# Antibody Fv replacements against a Rathayibacter antitoxin VbhA domain-containing protein

Target sequence: MSFNSRRWQVRTIVARVQATAAVGTAGLDTAARADRKLEILRIADGVDAGRVSNDEAVAAFERLAEELRPHSEGSLGSAGC

Starting Fv, each chain numbered sequentially: VH: QVQLVQSGAEVKKPGSSVKVSCKASGGSLYLHSYSWVRQAPGQGLEWMGWILPLGGRTNYAQKFQGRVIITADESSNTAYMELNSLKSEDTAVYYCAKSTDYSRQSSSSSFRGALAIWGQGTMVTVSS VL: DIVLTQTPLSLPVSLGDQASISCRSSQSLLNSNGNTNLHWYLQKPGQSPKLLIYKVSNRDSGVPDRFSGSGSGTDFTLKISRVEAEDLGVYFCSQSTKRFRITFGAGTKLELK

This is the structural model for those sequences.
């Protein structure tokens, strides 16, 4: 819970936790992982300061988590056509 | 409702650089991604890269890696694309386009990666 | 990068015809959360591209229901049930699967016979 709990909805906290976990488990080098952690902190600062709504923060955290998800690759791309 | 207004047409010599601006009005750059896409005369669309203005994080198409620099200035609500070492084959219309990663009318960010809003385009002509 | 192949490259039609445009990807576009980031755009002559369909089958706001998208994996289709004059132009498919990196198909020109 941030120091301004009136601005943080539960869904926003959950989305932040999920984004944090995604950054921790993604195949990122040390510099890239640090950049993603900093991005999470900047979103959270925006919520604490009232510059970022809960809807906006959830969207940003979810985008970050989705960006880092593995995807299905067609191991035989030509065969899968 | 966001509009993207781009800077005017440019004529450049080979070897020079160009910097095109894209001003967002009626909304914030803040939590959305902005792409630059070019189109040579009579040709298809070619993605150059995107920026997430929060944090300034970028992702560039491999073809442009090392030649393109995409930036954003949150205080002026403007994104920029700079293309260096211009060649005649860089003659194209350059578009900025916004992915709507958030919509107040939808509980999902279902537009992620889809370019929902486009600027009017900026013609860049590279000739000797 | 993921290559998108559109067919046909040119599609001559009469007004009122049904039109069907194919987009095939070099890799599956299904990601692990079940999303498929395959999108369709229309560029009318002299205009910027406009989003029509996002995530395979979802029409953008203001897009008529005569436009429909379908498909999965590597094979996708845009259909226009009854072509109108304002539908003429070039249709592009696009994907944003890996880390939202974007590629486009070469385009399909929908034009009058």

All structures and binding effects here are computed rather than measured, and they may be mistaken.

## Round 1: VH arginine 112 to proline, VL phenylalanine 100 to threonine

Together these replacements are predicted to impair binding. In CDR-H3, VH Arg112 hydrogen-bonds to the backbone of target Ala59 and lies against Glu62 and Arg63. In CDR-L3, VL Phe100 covers target Arg63, Glu66 and Glu67. Neither shorter side chain holds a contact, and the pose moves, probably because both have lost their reach to this helix. The starting design remains the current lead.

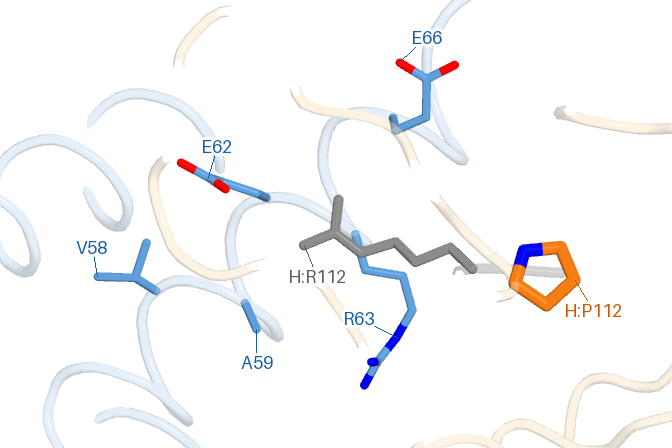
VH arginine 112 to proline near target Ala59, Glu62 and Arg63, with the old side chain gray, the new one orange and target residues blue. Here and below, any dashes link polar atoms that lie close in one sampled model; the discussion ignores those that don't recur across predictions.

## Round 2: VH tyrosine 102 to proline

Predicted binding is greatly reduced, and the lead stands. VH Tyr102 rests against target Asp55 and Glu56, whereas the variant has no reliable placement. Proline removes the aromatic surface and constrains the CDR-H3 backbone, and either could be responsible.

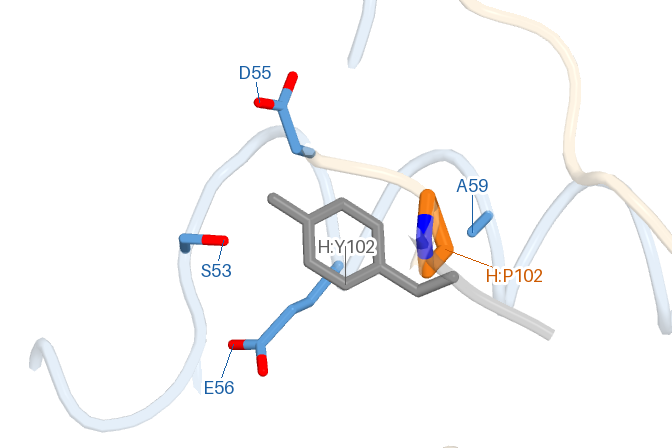
VH tyrosine 102 to proline beside target Asp55 and Glu56.

## Round 3: VH glycine 55 to serine

This replacement is computed to be favorable and gives a new lead. VH Gly55, in CDR-H2, only grazes target Arg42. Serine packs against and hydrogen-bonds to target Glu39, while neighboring VH Leu54 gains a backbone hydrogen bond to Arg42. A small side chain seems to fill unused room and settle the loop.

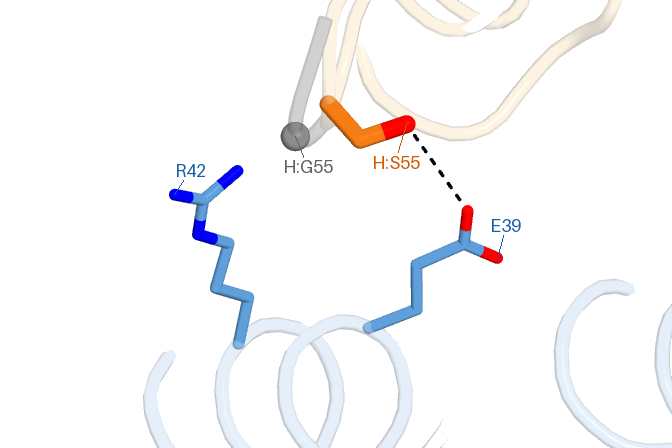
VH glycine 55 to serine with target Glu39 and Arg42.

## Round 4: VH phenylalanine 111 to glycine, VL asparagine 31 to histidine, VL phenylalanine 100 to glycine

The trio is predicted to impair binding severely and is dropped. In the current lead, both phenylalanines contact target Arg63, and VL Asn31 in CDR-L1 hydrogen-bonds to target Glu66. Stripping away two rings plausibly hurts, but without a dependable pose the three effects cannot be separated.

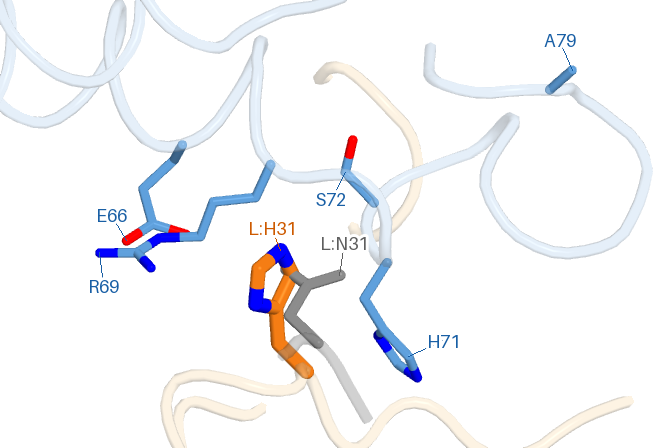
VL asparagine 31 to histidine near target Glu66, Arg69 and His71.

## Round 5: VH serine 55 to aspartate, VH aspartate 101 to leucine, VL lysine 98 to threonine

Predicted binding is sharply reduced, so the serine design stays. VH Asp101 only brushes target Ala59 in this lead, and VL Lys98 has no stable partner. The variant cannot be placed confidently, but one suspect is VH Asp55, which would put a negative charge where serine bonds to target Glu39.

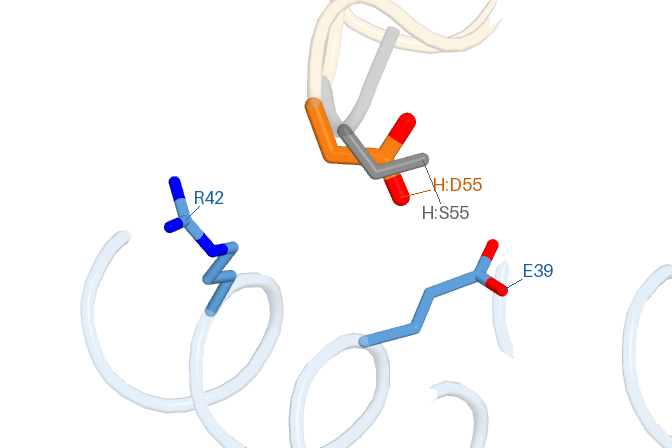
VH serine 55 to aspartate beside target Glu39 and Arg42.

## Round 6: VH leucine 54 to phenylalanine, VH serine 55 to valine

The pair is predicted to improve binding, and both replacements are carried forward. VH Phe54 keeps leucine's packing on target Arg42 and Ile43 and its backbone bond to Arg42, while extending to Glu39. VH Val55 gives up serine's hydrogen bond but still lies against Glu39. Broader nonpolar contact, including the carbon stems of charged residues, may outweigh that bond.

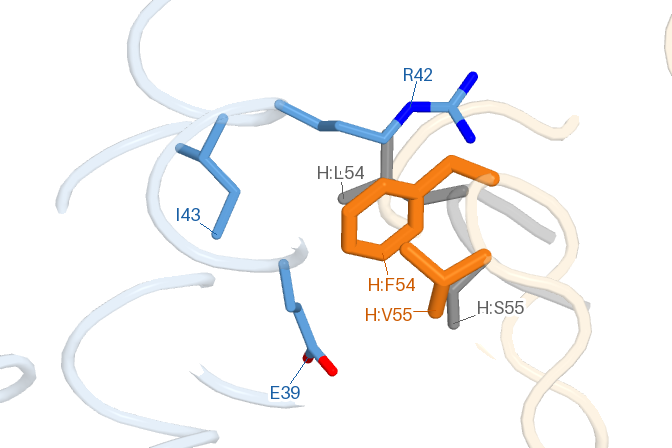
VH leucine 54 to phenylalanine and serine 55 to valine against target Glu39, Arg42 and Ile43.

## Round 7: VH aspartate 101 to asparagine, VH serine 109 to asparagine, VL isoleucine 102 to threonine

Predicted binding is improved, and all three enter the current lead. VH residue 101 trades a salt bridge it has by now formed with target Arg63 for packing on Ala59. VH residue 109 loses its hydrogen bond to target Glu62, and VL residue 102 has no lasting contact either way. Elsewhere, VL Arg99 meets target Glu67 and VL Asn35 releases Glu66. These contacts do not readily explain the gain, though removing a negative charge may suit so acidic a helix.

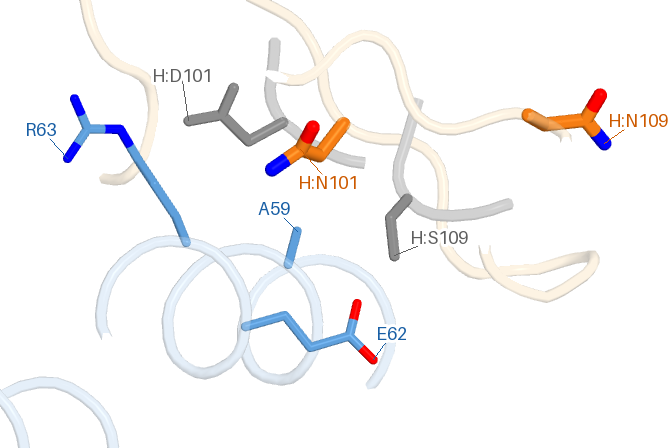
VH aspartate 101 and serine 109, each to asparagine, near target Ala59, Glu62 and Arg63.

## Round 8: VH leucine 31 to methionine

Predicted binding is essentially unchanged, and leucine is retained. This CDR-H1 side chain keeps target Val52 but exchanges Glu56 for Ile43. VH Ser33 and Trp50 gain contact with target Arg63, while VH Arg112 loses a salt bridge to Glu66 and VL Leu30 its backbone bond to Ser72. The changes appear to cancel.

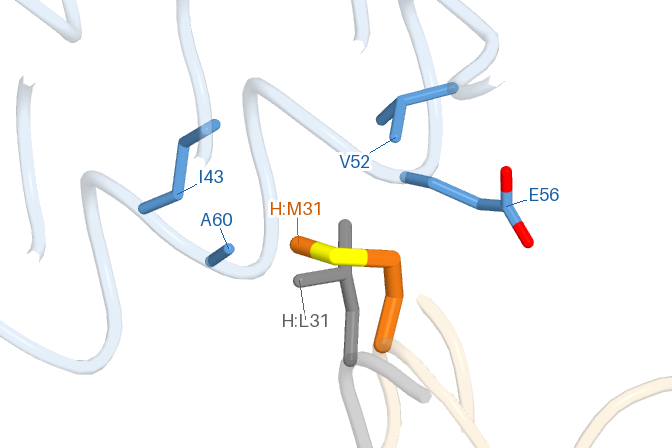
VH leucine 31 to methionine among target Ile43, Val52 and Glu56.

## Round 9: VH serine 103 to arginine, VL lysine 98 to isoleucine, VL phenylalanine 100 to asparagine

This combination is computed to be strongly unfavorable and is discarded. Where serine makes only glancing contacts, VH Arg103 pairs with target Asp55 but approaches the like charge of Arg11. VL Ile98 still touches target His71 but forfeits the salt bridge lysine now makes with Glu73. VL Asn100 keeps only target Glu67 of the ring's partners, and VL Asn37 loses its bond to Glu66. The new ion pair apparently cannot compensate.

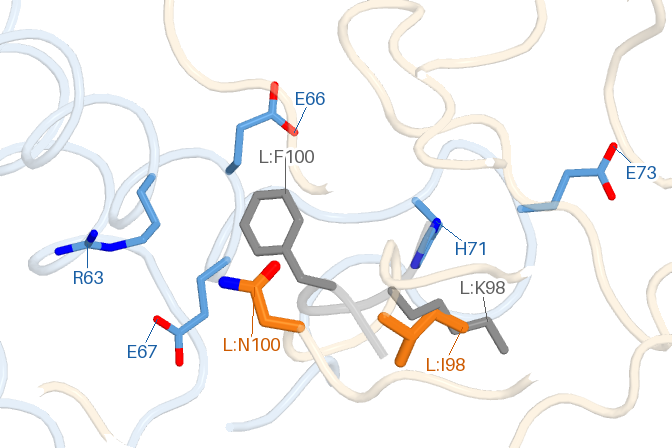
VL phenylalanine 100 to asparagine and lysine 98 to isoleucine along target Arg63, Glu66, Glu67, His71 and Glu73.

## Round 10: VH leucine 52 to alanine, VL serine 28 to valine, VL serine 32 to threonine

Predicted binding is much reduced, leaving the lead in place. VH Leu52 normally leans on target Arg63, VL Ser32 hydrogen-bonds to the backbone of target Pro70, and VL Ser28 has no regular partner. Lost packing or crowding near Pro70 could matter, but no trustworthy pose emerges to settle it.

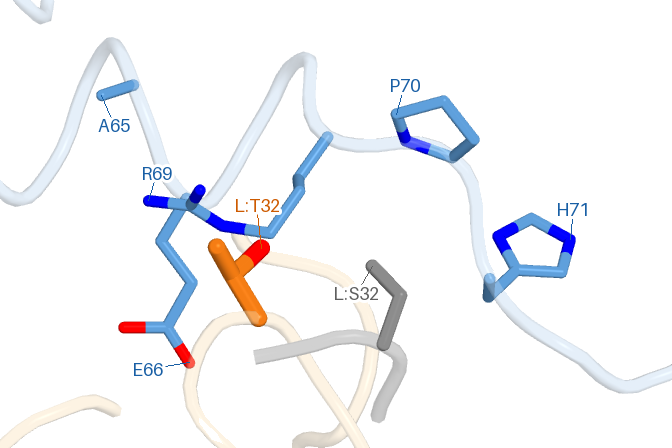
VL serine 32 to threonine near target Arg69 and Pro70, with the variant overlaid on the earlier design's pose.

## Round 11: VH valine 55 to isoleucine, VL serine 28 to arginine, VL phenylalanine 100 to tryptophan

The set is computed to be unfavorable and is not kept. VH Ile55 adds contact with target Arg42, VL Arg28 skims His71 and Glu73, and VL Trp100 preserves the ring's packing while hydrogen-bonding to the Arg63 backbone. However, the links from VH Arg112 to target Glu66 and VL Leu30 to Ser72 disappear. Round 8 tolerates those same losses, so they are an incomplete explanation.

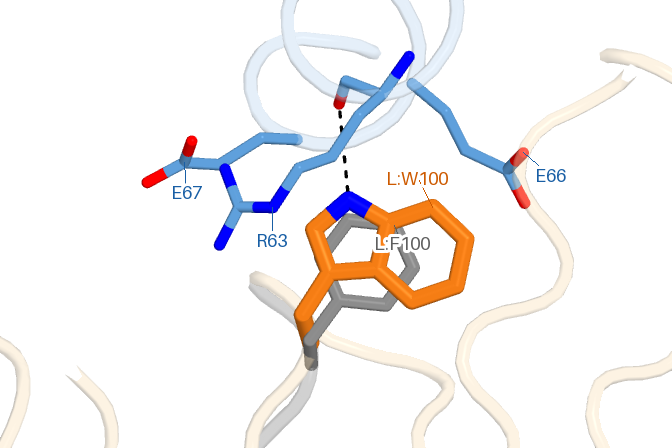
VL phenylalanine 100 to tryptophan against target Arg63, Glu66 and Glu67.

## Round 12: VH tryptophan 50 to aspartate, VL asparagine 37 to lysine

These replacements are predicted to impair binding greatly, and neither is adopted. VH Trp50 lies against target Glu67, and VL Asn37 hydrogen-bonds to Glu66. The variant's placement is uncertain. Aspartate would substitute repulsion for aromatic packing, and lysine, although complementary in charge, may be too long.

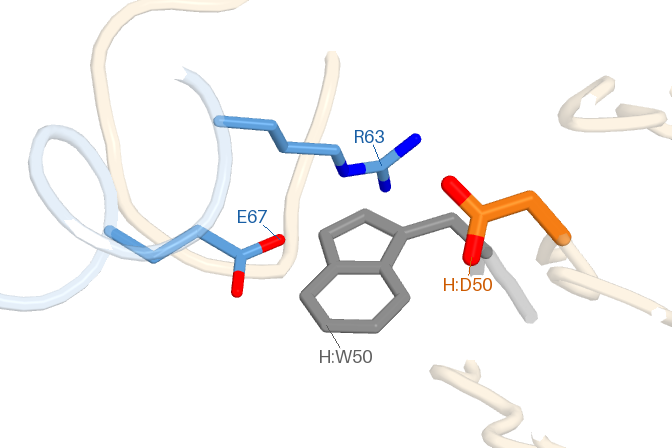
VH tryptophan 50 to aspartate near target Arg63 and Glu67.

## Round 13: VH leucine 31 to phenylalanine, VH arginine 57 to tyrosine

Predicted binding is heavily reduced, and the lead holds. Despite lying near target Arg36 and Arg63, VH Arg57 forms salt bridges with Glu39 and Glu67 that tyrosine cannot make. A rigid ring at VH 31 might also fit poorly by target Val52. With no convincing pose, both remain inferences.

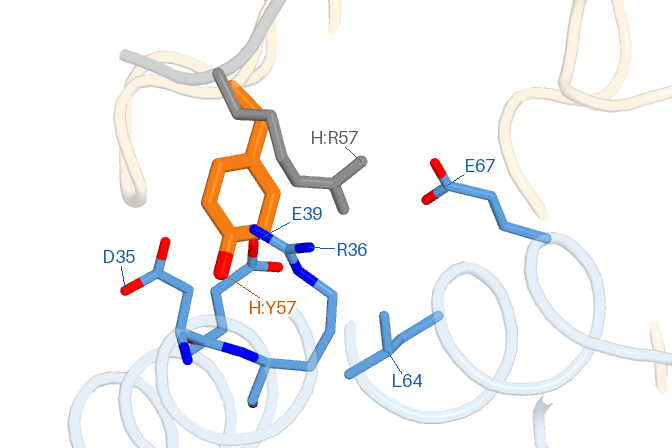
VH arginine 57 to tyrosine near target Arg36, Glu39 and Glu67, with the variant superposed on the earlier design's pose.

## Round 14: VH valine 55 to serine, VL asparagine 31 to aspartate

The pair is computed to be highly unfavorable and is set aside. VH Ser55 restores its hydrogen bond to target Glu39, but VL Asp31 turns a bond with Glu66 into a meeting of like charges. The pose shifts, and CDR-L1 loses target Arg69 and Ser72. Since serine served an earlier lead, repulsion is the likelier cause.

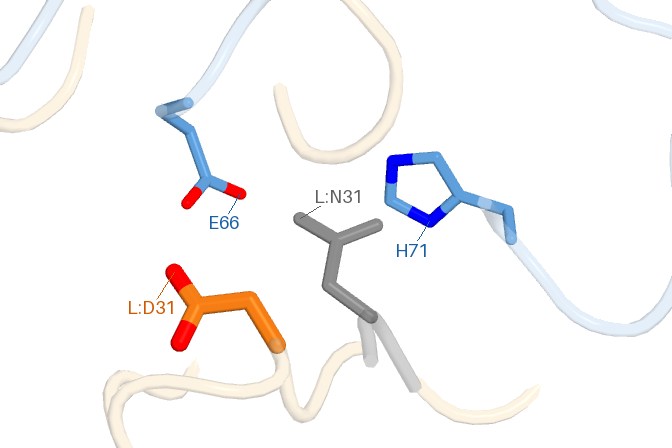
VL asparagine 31 to aspartate beside target Glu66 and His71.

## Round 15: VH valine 55 to glutamine

This replacement is predicted to impair binding strongly, so valine stays. Glutamine still touches target Glu39, but the Fv moves: VH Phe54 leaves Glu39, VH Asn101 leaves Ala59, and VH Arg112 loses its salt bridge to Glu62. The longer side chain probably outgrows the space.

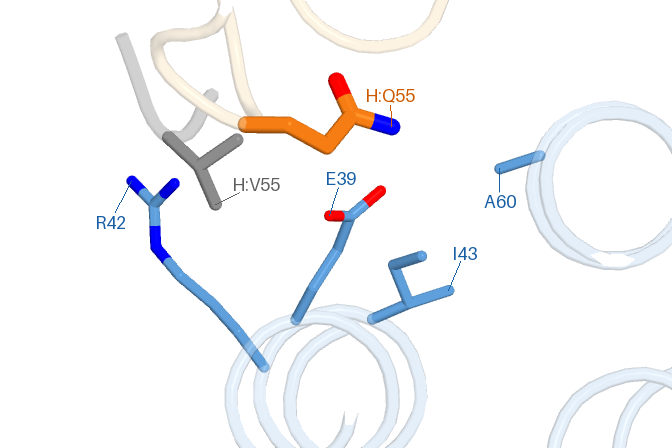
VH valine 55 to glutamine near target Glu39, Arg42 and Ile43.

## The resulting design and the target's preferences

The round 7 design is the best overall, with a confidently modeled interface and predicted binding much improved over the start. It carries VH Phe54, Val55, Asn101 and Asn109, plus VL Thr102.

Final sequence: VH: QVQLVQSGAEVKKPGSSVKVSCKASGGSLYLHSYSWVRQAPGQGLEWMGWILPFVGRTNYAQKFQGRVIITADESSNTAYMELNSLKSEDTAVYYCAKSTNYSRQSSSNSFRGALAIWGQGTMVTVSS VL: DIVLTQTPLSLPVSLGDQASISCRSSQSLLNSNGNTNLHWYLQKPGQSPKLLIYKVSNRDSGVPDRFSGSGSGTDFTLKISRVEAEDLGVYFCSQSTKRFRTTFGAGTKLELK

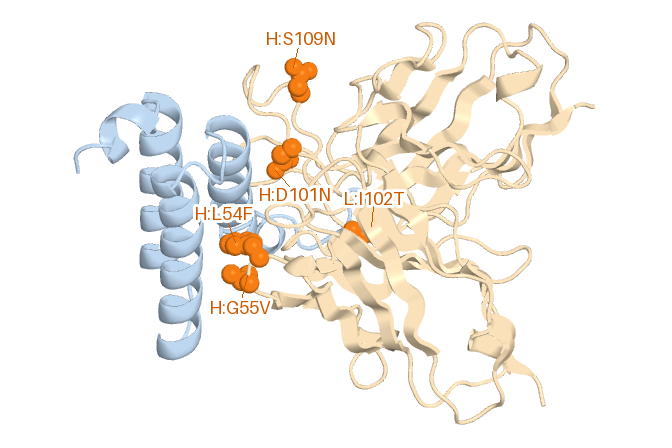
The final complex, with the target pale blue, the Fv pale orange and side chains differing from the start as orange spheres.

Against target Glu39, Arg42 and Ile43, the predictions favor an aromatic VH 54 paired with a compact, uncharged VH 55. Leucine or methionine at VH 31 suits target Val52, and tyrosine is preferred over proline at VH 102.

Along the target helix from Glu62 to Glu67, the favored designs keep broad hydrophobic side chains at VH Trp50, VH Leu52 and VL Phe100, positive charges at VH Arg57 and Arg112, and neutral hydrogen-bond donors at VL Asn31 and Asn37. Just beyond, VL Leu30 and Ser32 hydrogen-bond to the target's loop, and VL Lys98 pairs with Glu73. Most of these positions change only in combination, so their individual importance is less certain.

The predictions argue against acidic side chains facing target Glu39, Glu66 or Glu67, a long side chain at VH 55, prolines at the contacting CDR-H3 positions, and shrinking the residues that cover target Arg63.